The target was a putative restriction endonuclease domain-containing protein from Cyanobacteriota.

Target sequence, possibly a single domain: MIQAQAEPKLYSFDEFISWYPENSQVRYELHDGVIIEMPKPKGKHSNLTGALIEQLLIIIRQMGKGGIWTIPRESIVKPKRQQSGYEPDIIVLNQEVLGAEPRWESESIIQNPDSVKLIVEVVSTNWRDDYYNKLQVRPVAN

Starting nanobody, numbered sequentially along the chain: DVQLQASGGGSVQAGGSLRLSCVASQNLADNYTMGWYRQVPGSQRERVALILRDLANYAGSVEGRFTISRDNAKNSIYLQMNNLKPEDSAVYYCRARLGREYWGQGTQVTVSS

Folding the sequences together gives this model.
């Protein structure tokens, strides 16, 4: 078996953000200093994500939070201590507190757990408890 | 503050080559993302190429024709532009960014048919 193991180059969150191309056709995440290219979602994943968003918006409206809790198209979630940055499939934000997010307006970065009402990751059909638990990421600062 | 000085622009026929240089006024750590943007009058600046250490990205319109490189000993980055096309004509700006960003003054590239 030929597998040459190169040490991964480690990047800080700010290095990752500074490098991340504007209007990128490719999604990237930062996992403990390692930049990961995310695979493009297949149509089945996109359809499920869309159906979940529709249901979430209905519930948000029924709770009286229409226009207050929002589901933005793109965001990067920064955990407090890790050199990591995630782009969740679905994030529900509280607009009333987004003004306190220092990097939201200019960079679409969320780092305050008070901003986040819910994160949903749409996982593959290979569900396992260990795999699923690792993909249910919440902001560390909670 | 960091000052960036771009040079190497000029006029060239389509299919030709140019090499742009950008020199920083002080030694920037290798954790700055450096790169090139370009702007045609009436348009927004657009990314051409960025480099962070050995990790580069390119706009699709220039991929395969342009190469960005970095020489930390000279506090410089370079953009080798090959197979130039008239649509590459623009003012080219260099940028250094790590949280804060710094821009150089532009250098004009003109590609004639």
């Amino acid at each position: 078996m030929i597998q040459a193991q190169a040490e991964p180059k480690l990047y800080s969150f700010d290095e990752f953000i500074s490098w991340y191309p504007e209007n990128s056709q490719v999604r990237y995440e930062l996992h403990d200093g390692v930049i990961i290219e995310m695979p493009k979602p297949k149509g089945k994943h996109s359809n499920l994500t869309g159906a979940l968003i529709e249901q979430l918006l209905i519930i948000i409206r029924q709770m009286g939070k229409g226009g207050i809790w929002t589901i933005p198209r793109e965001s990067i979630v920064k955990p407090k201590r890790q050199q990591s940055g995630y782009e969740p499939d679905i994030i529900v934000l509280n607009q009333e507190v987004l003004g306190a997010e220092p990097r939201w307006e200019s960079e679409s970065i969320i780092q305050n757990p008070d901003s986040v009402k819910l994160i949903v990751e749409v996982v593959s059909t290979n569900w396992r408890d260990d795999y699923y638990n690792k993909l249910q990421v919440r902001p560390v600062a909670n | 503050d960091v000052q960036l000085q771009a040079s190497g622009g000029g006029s060239v026929q389509a299919g030709g080559s140019l090499r742009l240089s950008c020199v920083a006024s002080q030694n920037l750590a290798d954790n700055y993302t450096m790169g090139w943007y370009r702007q045609v009058p009436g348009s927004q600046r657009e990314r051409v190429a960025l480099i962070l250490r050995d990790l580069a990205n390119y706009a699709g319109s220039v991929e395969g024709r342009f190469t960005i490189s970095r020489d930390n000993a000279k506090n410089s980055i370079y953009l080798q532009m090959n197979n130039l096309k008239p649509e590459d004509s623009a003012v080219y700006y260099c940028r250094a960014r790590l949280g804060r960003e710094y821009w150089g003054q532009g250098t004009q590239v003109t590609v004639s048919s």

Every structure, gain and loss described here was estimated by computation, and none was measured.

## Mutant 1

L50N + R97Y gave a large predicted loss. The binder's L50 had only brushed target S18 and W19, while R97, in CDR3, had packed against target S18 and formed a salt bridge with E107. Tyrosine could not supply that charge, but the mutant had no reliable pose, so its new contacts were unknown. The starting design remained the parent sequence.

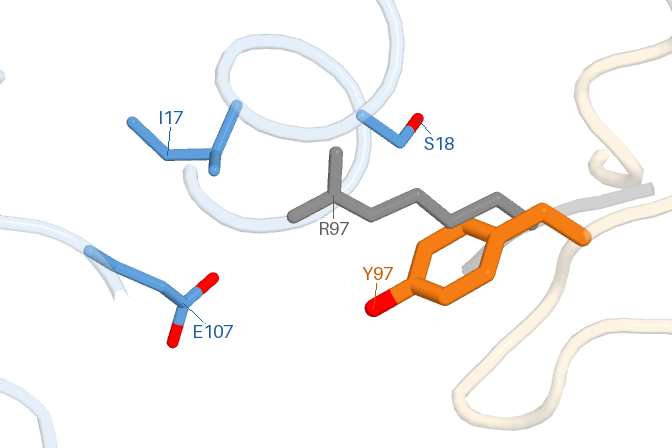
R97Y is shown near target I17, S18 and E107, with the old side chain gray, the new one orange and target residues blue. Throughout, dashed lines are the polar contacts of just the one model drawn; some don't hold up in repeat predictions, and the text doesn't count them.

## Mutant 2

For N57T + R97S + L98Q, the predicted effect was strongly negative. Binder N57 had hydrogen-bonded to the target's W19 backbone and rested on P21, and binder L98 had lain against target D14 and E15. No convincing complex emerged, perhaps because the swaps shortened the reach of position 57, removed a charge and made a hydrophobic contact polar.

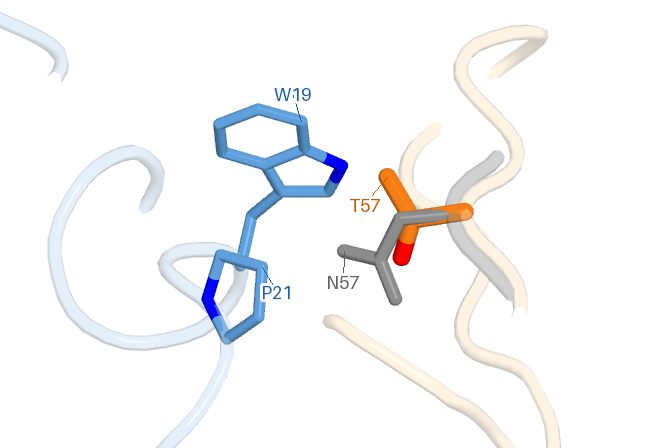
N57T is overlaid on the parent's pose beside target W19 and P21.

## Mutant 3

A large predicted loss followed L55F + R95M + L98P. In the parent sequence, L55 packed on target W19 and R95 paired with target E22. Methionine could not form that salt bridge, phenylalanine needed more room, and proline may have distorted CDR3. With the pose uncertain, these remained possibilities.

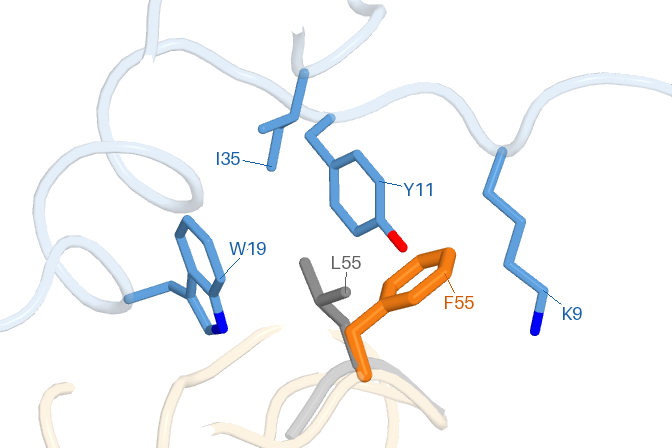
L55F is overlaid on the parent's pose among target K9, Y11, W19 and I35.

## Mutant 4

R53T + R97D + L98V also had a strongly negative predicted effect. Binder R53 had hydrogen-bonded to the target's L10 backbone, packed on Y11 and formed a salt bridge with E15. The mutant could not be placed with confidence. Trading two positive charges for a neutral and a negative one plausibly suited the target's E15 and E107 poorly.

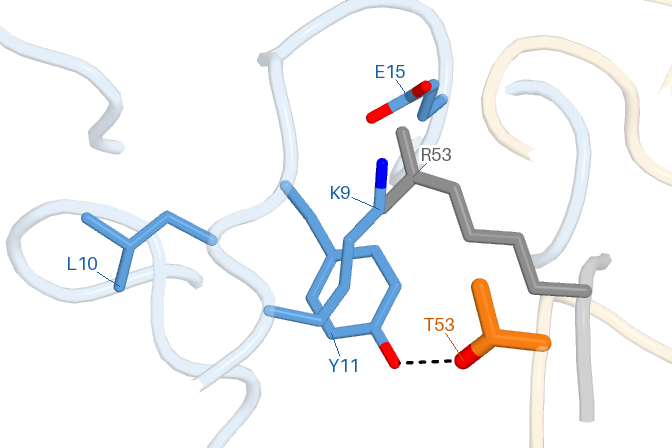
R53T appears with target K9, L10, Y11 and E15.

## Mutant 5

With L52I + A56G + R97K, the predicted loss was large. Binder L52 had nestled against target Y11, E15 and W19, while A56 only grazed W19. Although the swaps were conservative, no dependable pose was found. Isoleucine branches closer to the backbone, glycine loosens a loop and lysine has a shorter reach than arginine, so any might have disturbed the fit.

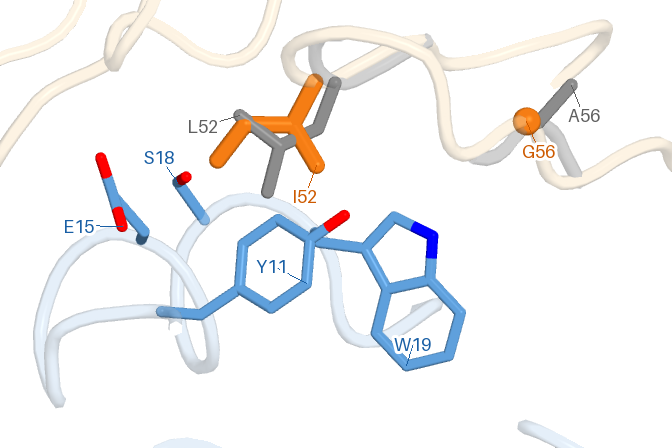
L52I + A56G is shown beside target Y11, E15, S18 and W19.

## Mutant 6

The predicted effect of N31Y + L55F + N57Y was strongly negative. The original binder residues had packed on target E15, W19 and P21, respectively. Three aromatic rings may have crowded that surface, although the model gave no trustworthy arrangement in which to check.

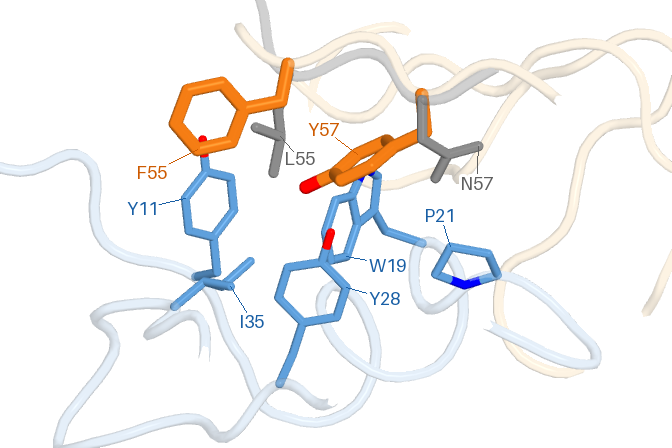
N57Y + L55F is overlaid on the parent's pose near target Y11, W19, P21, Y28 and I35.

## Mutant 7

T33I + L98P produced a large predicted loss. Binder T33, in CDR1, had touched target S18 and W19 and hydrogen-bonded to the W19 backbone. Isoleucine removed its hydroxyl, while proline replaced the leucine lying on target D14 and E15. The pose was unresolved, and neither swap could be singled out.

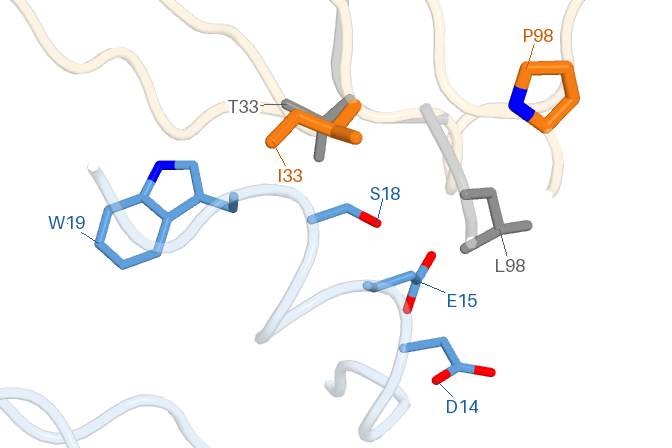
T33I + L98P is overlaid on the parent's pose by target D14, E15, S18 and W19.

## Mutant 8

Combining L55F + R97Y led to a large predicted loss, again without a credible pose. The swaps altered the binder's packing on target W19 and removed the charge facing target E107. Each had appeared in other losing mutants, which cast suspicion on both without isolating either. The parent sequence was still the starting design.

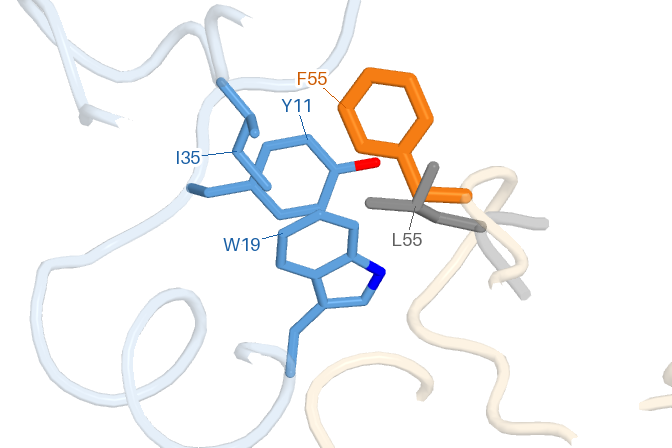
L55F is shown with target Y11, W19 and I35.

## Mutant 9

L50H + R100T gave a predicted gain. Where leucine had skimmed the surface, binder H50 packed on target W19 and P21 and hydrogen-bonded to the W19 backbone. Histidine's flat ring and polar nitrogens suit both jobs. Meanwhile, the binder's framework residue R47 lost its contact with target P21.

Binder position 100 made no lasting contact before or after, so H50 was the likelier explanation, though it was not tested alone. Both swaps entered the parent sequence.

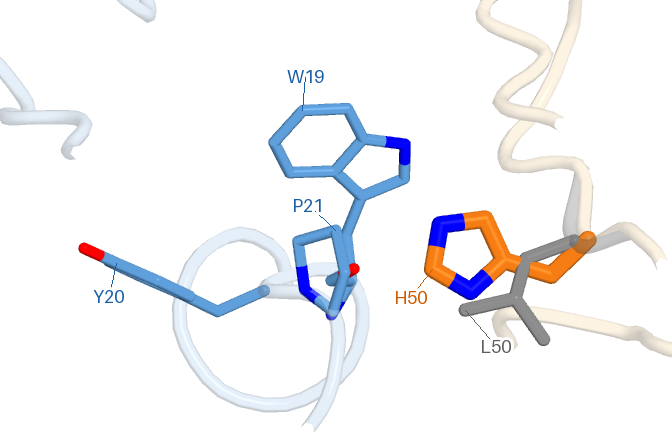
L50H appears beside target W19, Y20 and P21, with the old binder overlaid on the new pose.

## Mutant 10

For H50L + L55P, the predicted effect was strongly negative. Binder H50 and L55 had each packed on target W19 and hydrogen-bonded to it, L55 through its backbone. Leucine lacks histidine's polar ring, and proline lacks a backbone NH and restricts the loop. Either might explain why no reliable complex was modelled.

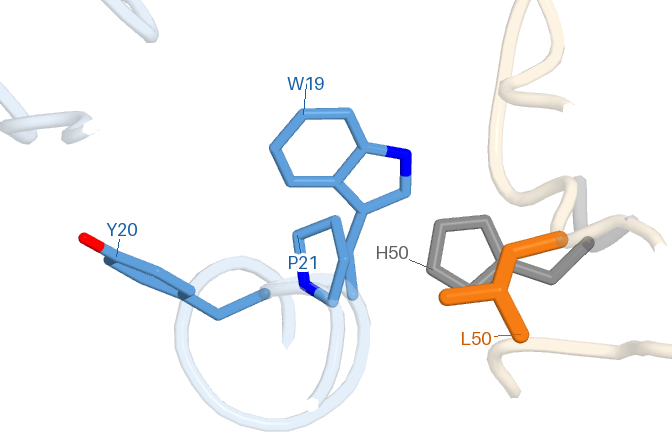
H50L is overlaid on the parent's pose near target W19, Y20 and P21.

## Mutant 11

D30N + H50M + L55Q brought a large predicted loss. Binder M50 still packed on target W19, but lost histidine's hydrogen bond and its contact with P21. Binder Q55 kept leucine's contacts, and position 30 stayed clear of the target.

Elsewhere, binder R47 returned to target P21 and binder N57 bonded to the target's W19 backbone. The contacts alone did not explain so large a drop.

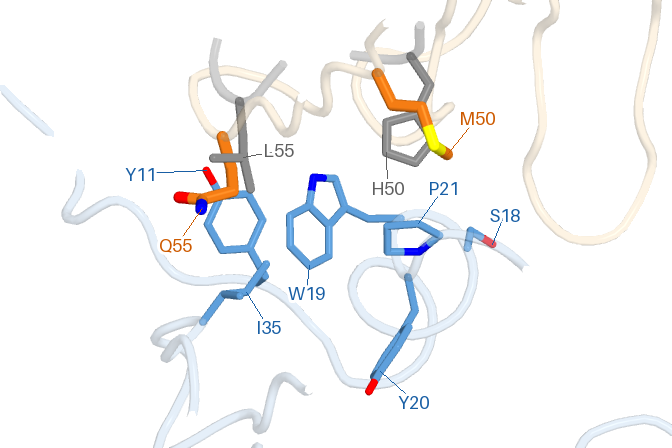
H50M + L55Q is shown among target Y11, S18, W19, Y20, P21 and I35.

## Mutant 12

The predicted effect of D30L + R97N + L98Q was negative. Binder N97 only brushed target S18, where arginine had packed, and Q98 gave up leucine's contacts with target D14 and E15. Position 30 still made no lasting contact. Binder G99 also lost its backbone hydrogen bond to target S18, and binder Y37 its packing on target E22.

New contacts from binder T33, L55 and N57 apparently could not offset the retreat of CDR3. Mutant 9 remained the parent sequence.

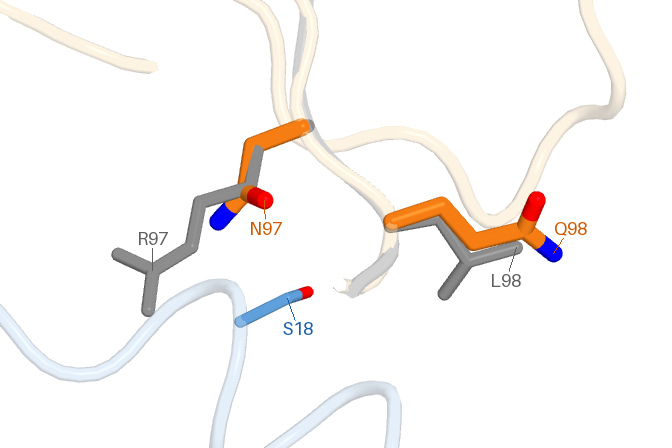
R97N + L98Q appears near target S18, with the old binder overlaid on the new pose.

## Mutant 13

A large predicted loss came with L52F + L55I + N57M. These CDR2 positions had together covered target Y11, E15, W19 and P21. The mutant had no dependable pose, suggesting that hydrophobic character alone was insufficient here and that side-chain shape mattered too.

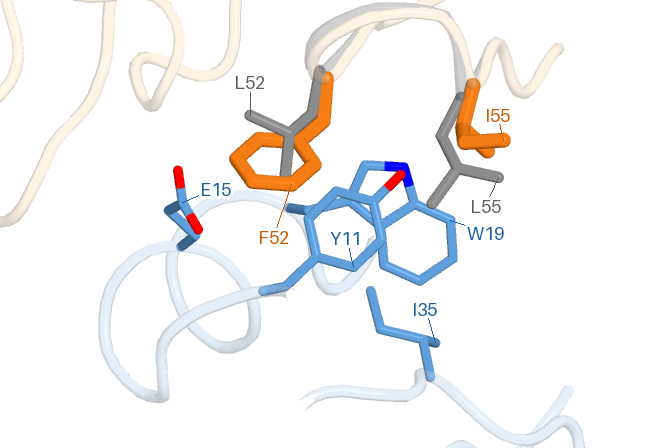
L52F + L55I is overlaid on the parent's pose beside target Y11, E15, W19 and I35.

## Mutant 14

H50L + L52Y had a strongly negative predicted effect. It removed the binder histidine that bonded to target W19 and put a large ring where leucine had fitted against target Y11, E15 and W19. The pose was uncertain. Since the starting design had accommodated L50, a poor fit at position 52 was a reasonable suspicion.

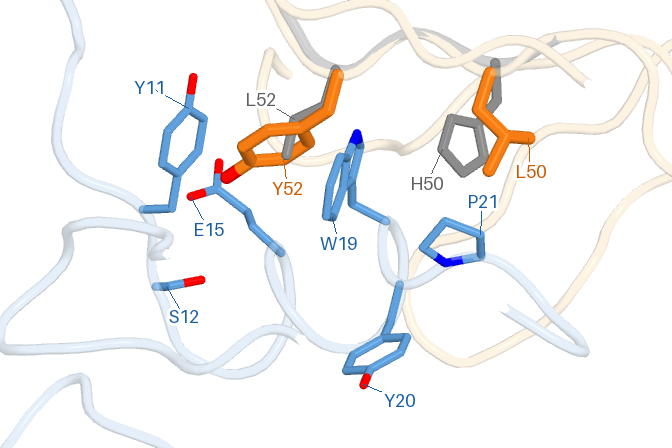
L52Y + H50L is overlaid on the parent's pose near target Y11, S12, E15, W19, Y20 and P21.

## Mutant 15

N31S + H50I yielded a predicted gain. Binder S31 kept asparagine's packing on target E15 and added a hydrogen bond, a natural role for a hydroxyl beside a carboxylate. Binder I50 lost histidine's hydrogen bond but still covered target W19 and P21. Binder R47 regained target P21, while binder L55 lost its backbone bond to target W19.

Histidine's bond was therefore dispensable in this setting, perhaps offset by the serine's. Both swaps joined the parent sequence.

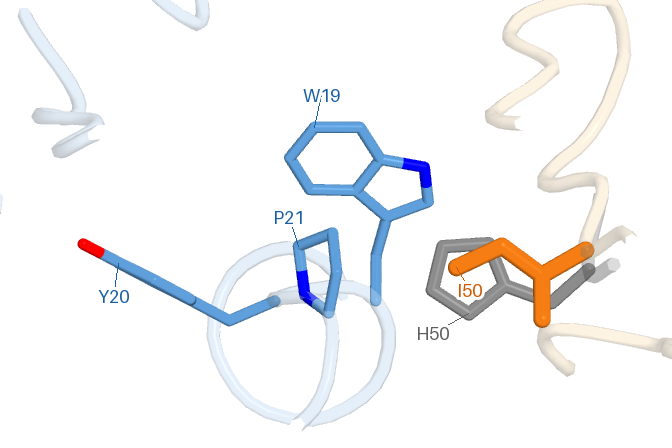
H50I is shown with target W19, Y20 and P21.

## Mutant 16

I50V + L52N + R53S resulted in a large predicted loss. Valine offered less surface to target W19 and P21, and asparagine put a polar group where leucine had met target Y11 and W19. Binder R53 had sat close to the like-charged target K9, but serine also forfeited its salt bridge with target E15. No convincing pose remained to separate these effects.

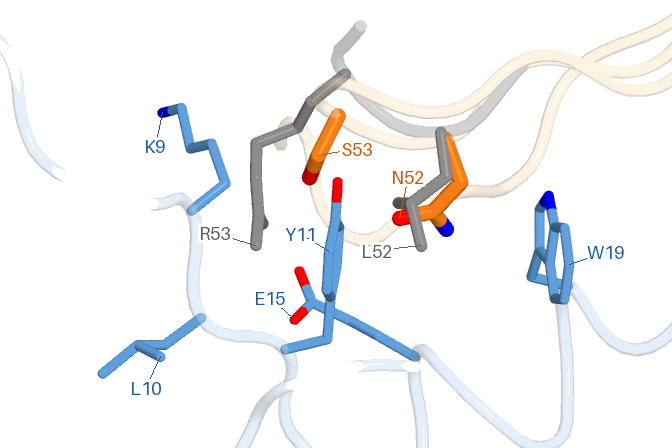
L52N + R53S is overlaid on the parent's pose by target K9, L10, Y11, E15 and W19.

## Mutant 17

For T33L + I50H + R53K, the predicted effect was positive. Binder K53 preserved arginine's contacts with target L10, Y11 and E15 without the close approach to K9, which may have eased repulsion. Binder H50 restored the hydrogen bond to the target's W19 backbone, while L33 only grazed target S18 and W19, where threonine had packed on W19.

Binder L52 and L55 gained backbone hydrogen bonds to target Y11, and binder D54 packed on target K9. The framework's Y37 and R47 let go of target E22 and P21. All three swaps were carried forward, with the credit undivided.

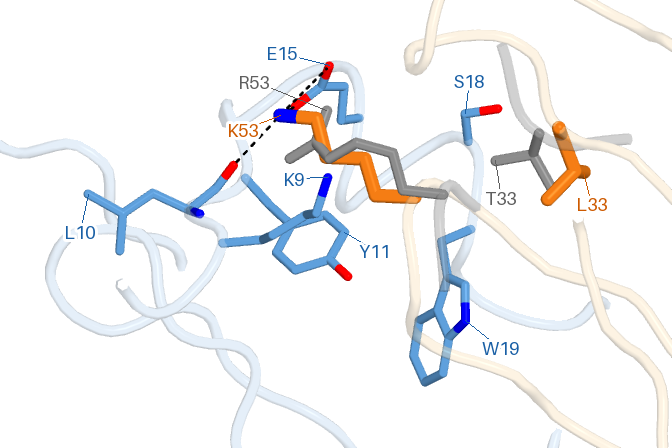
R53K + T33L appears among target K9, L10, Y11, E15, S18 and W19.

## What the predictions favored

The best design was mutant 17, which differed from the start by N31S + T33L + L50H + R53K + R100T. Its overall predicted gain was large, and its modelled interface was moderately confident.

Final sequence: DVQLQASGGGSVQAGGSLRLSCVASQNLADSYLMGWYRQVPGSQRERVAHILKDLANYAGSVEGRFTISRDNAKNSIYLQMNNLKPEDSAVYYCRARLGTEYWGQGTQVTVSS

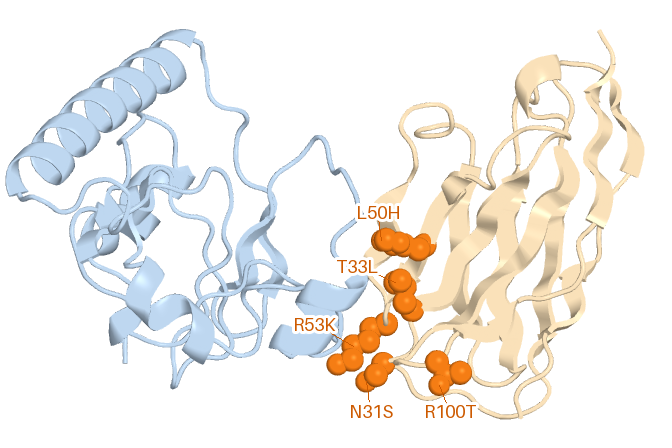
The whole final complex is shown with the target pale blue, the binder pale orange and side chains that differ from the start as orange spheres.

The predictions favored a binder whose CDR2 fitted closely around target Y11, W19 and P21. That meant leucines at binder positions 52 and 55, packing on the aromatic rings and making backbone hydrogen bonds. Position 50 suited a side chain covering both W19 and P21, either histidine or isoleucine, with histidine adding a hydrogen bond. Binder N57 also packed on those two residues and bonded to target Y28.

Around that core, the models favored complementary polar groups. Target E15 took a hydroxyl from binder S31 and a positive charge from K53. Target K9 formed a salt bridge with binder D30 and packed against D54, and binder R97 bonded to the target's S18 backbone.

Because swaps always came in groups, the warnings were tentative. The predictions argued against aromatic rings at binder positions 52, 55 and 57, proline at 55 or 98, and removing the positive charge at 53. Every mutant that replaced binder L52, L55, N57, R97 or L98 showed a predicted loss, so the models favored keeping those residues and tuning their neighbors.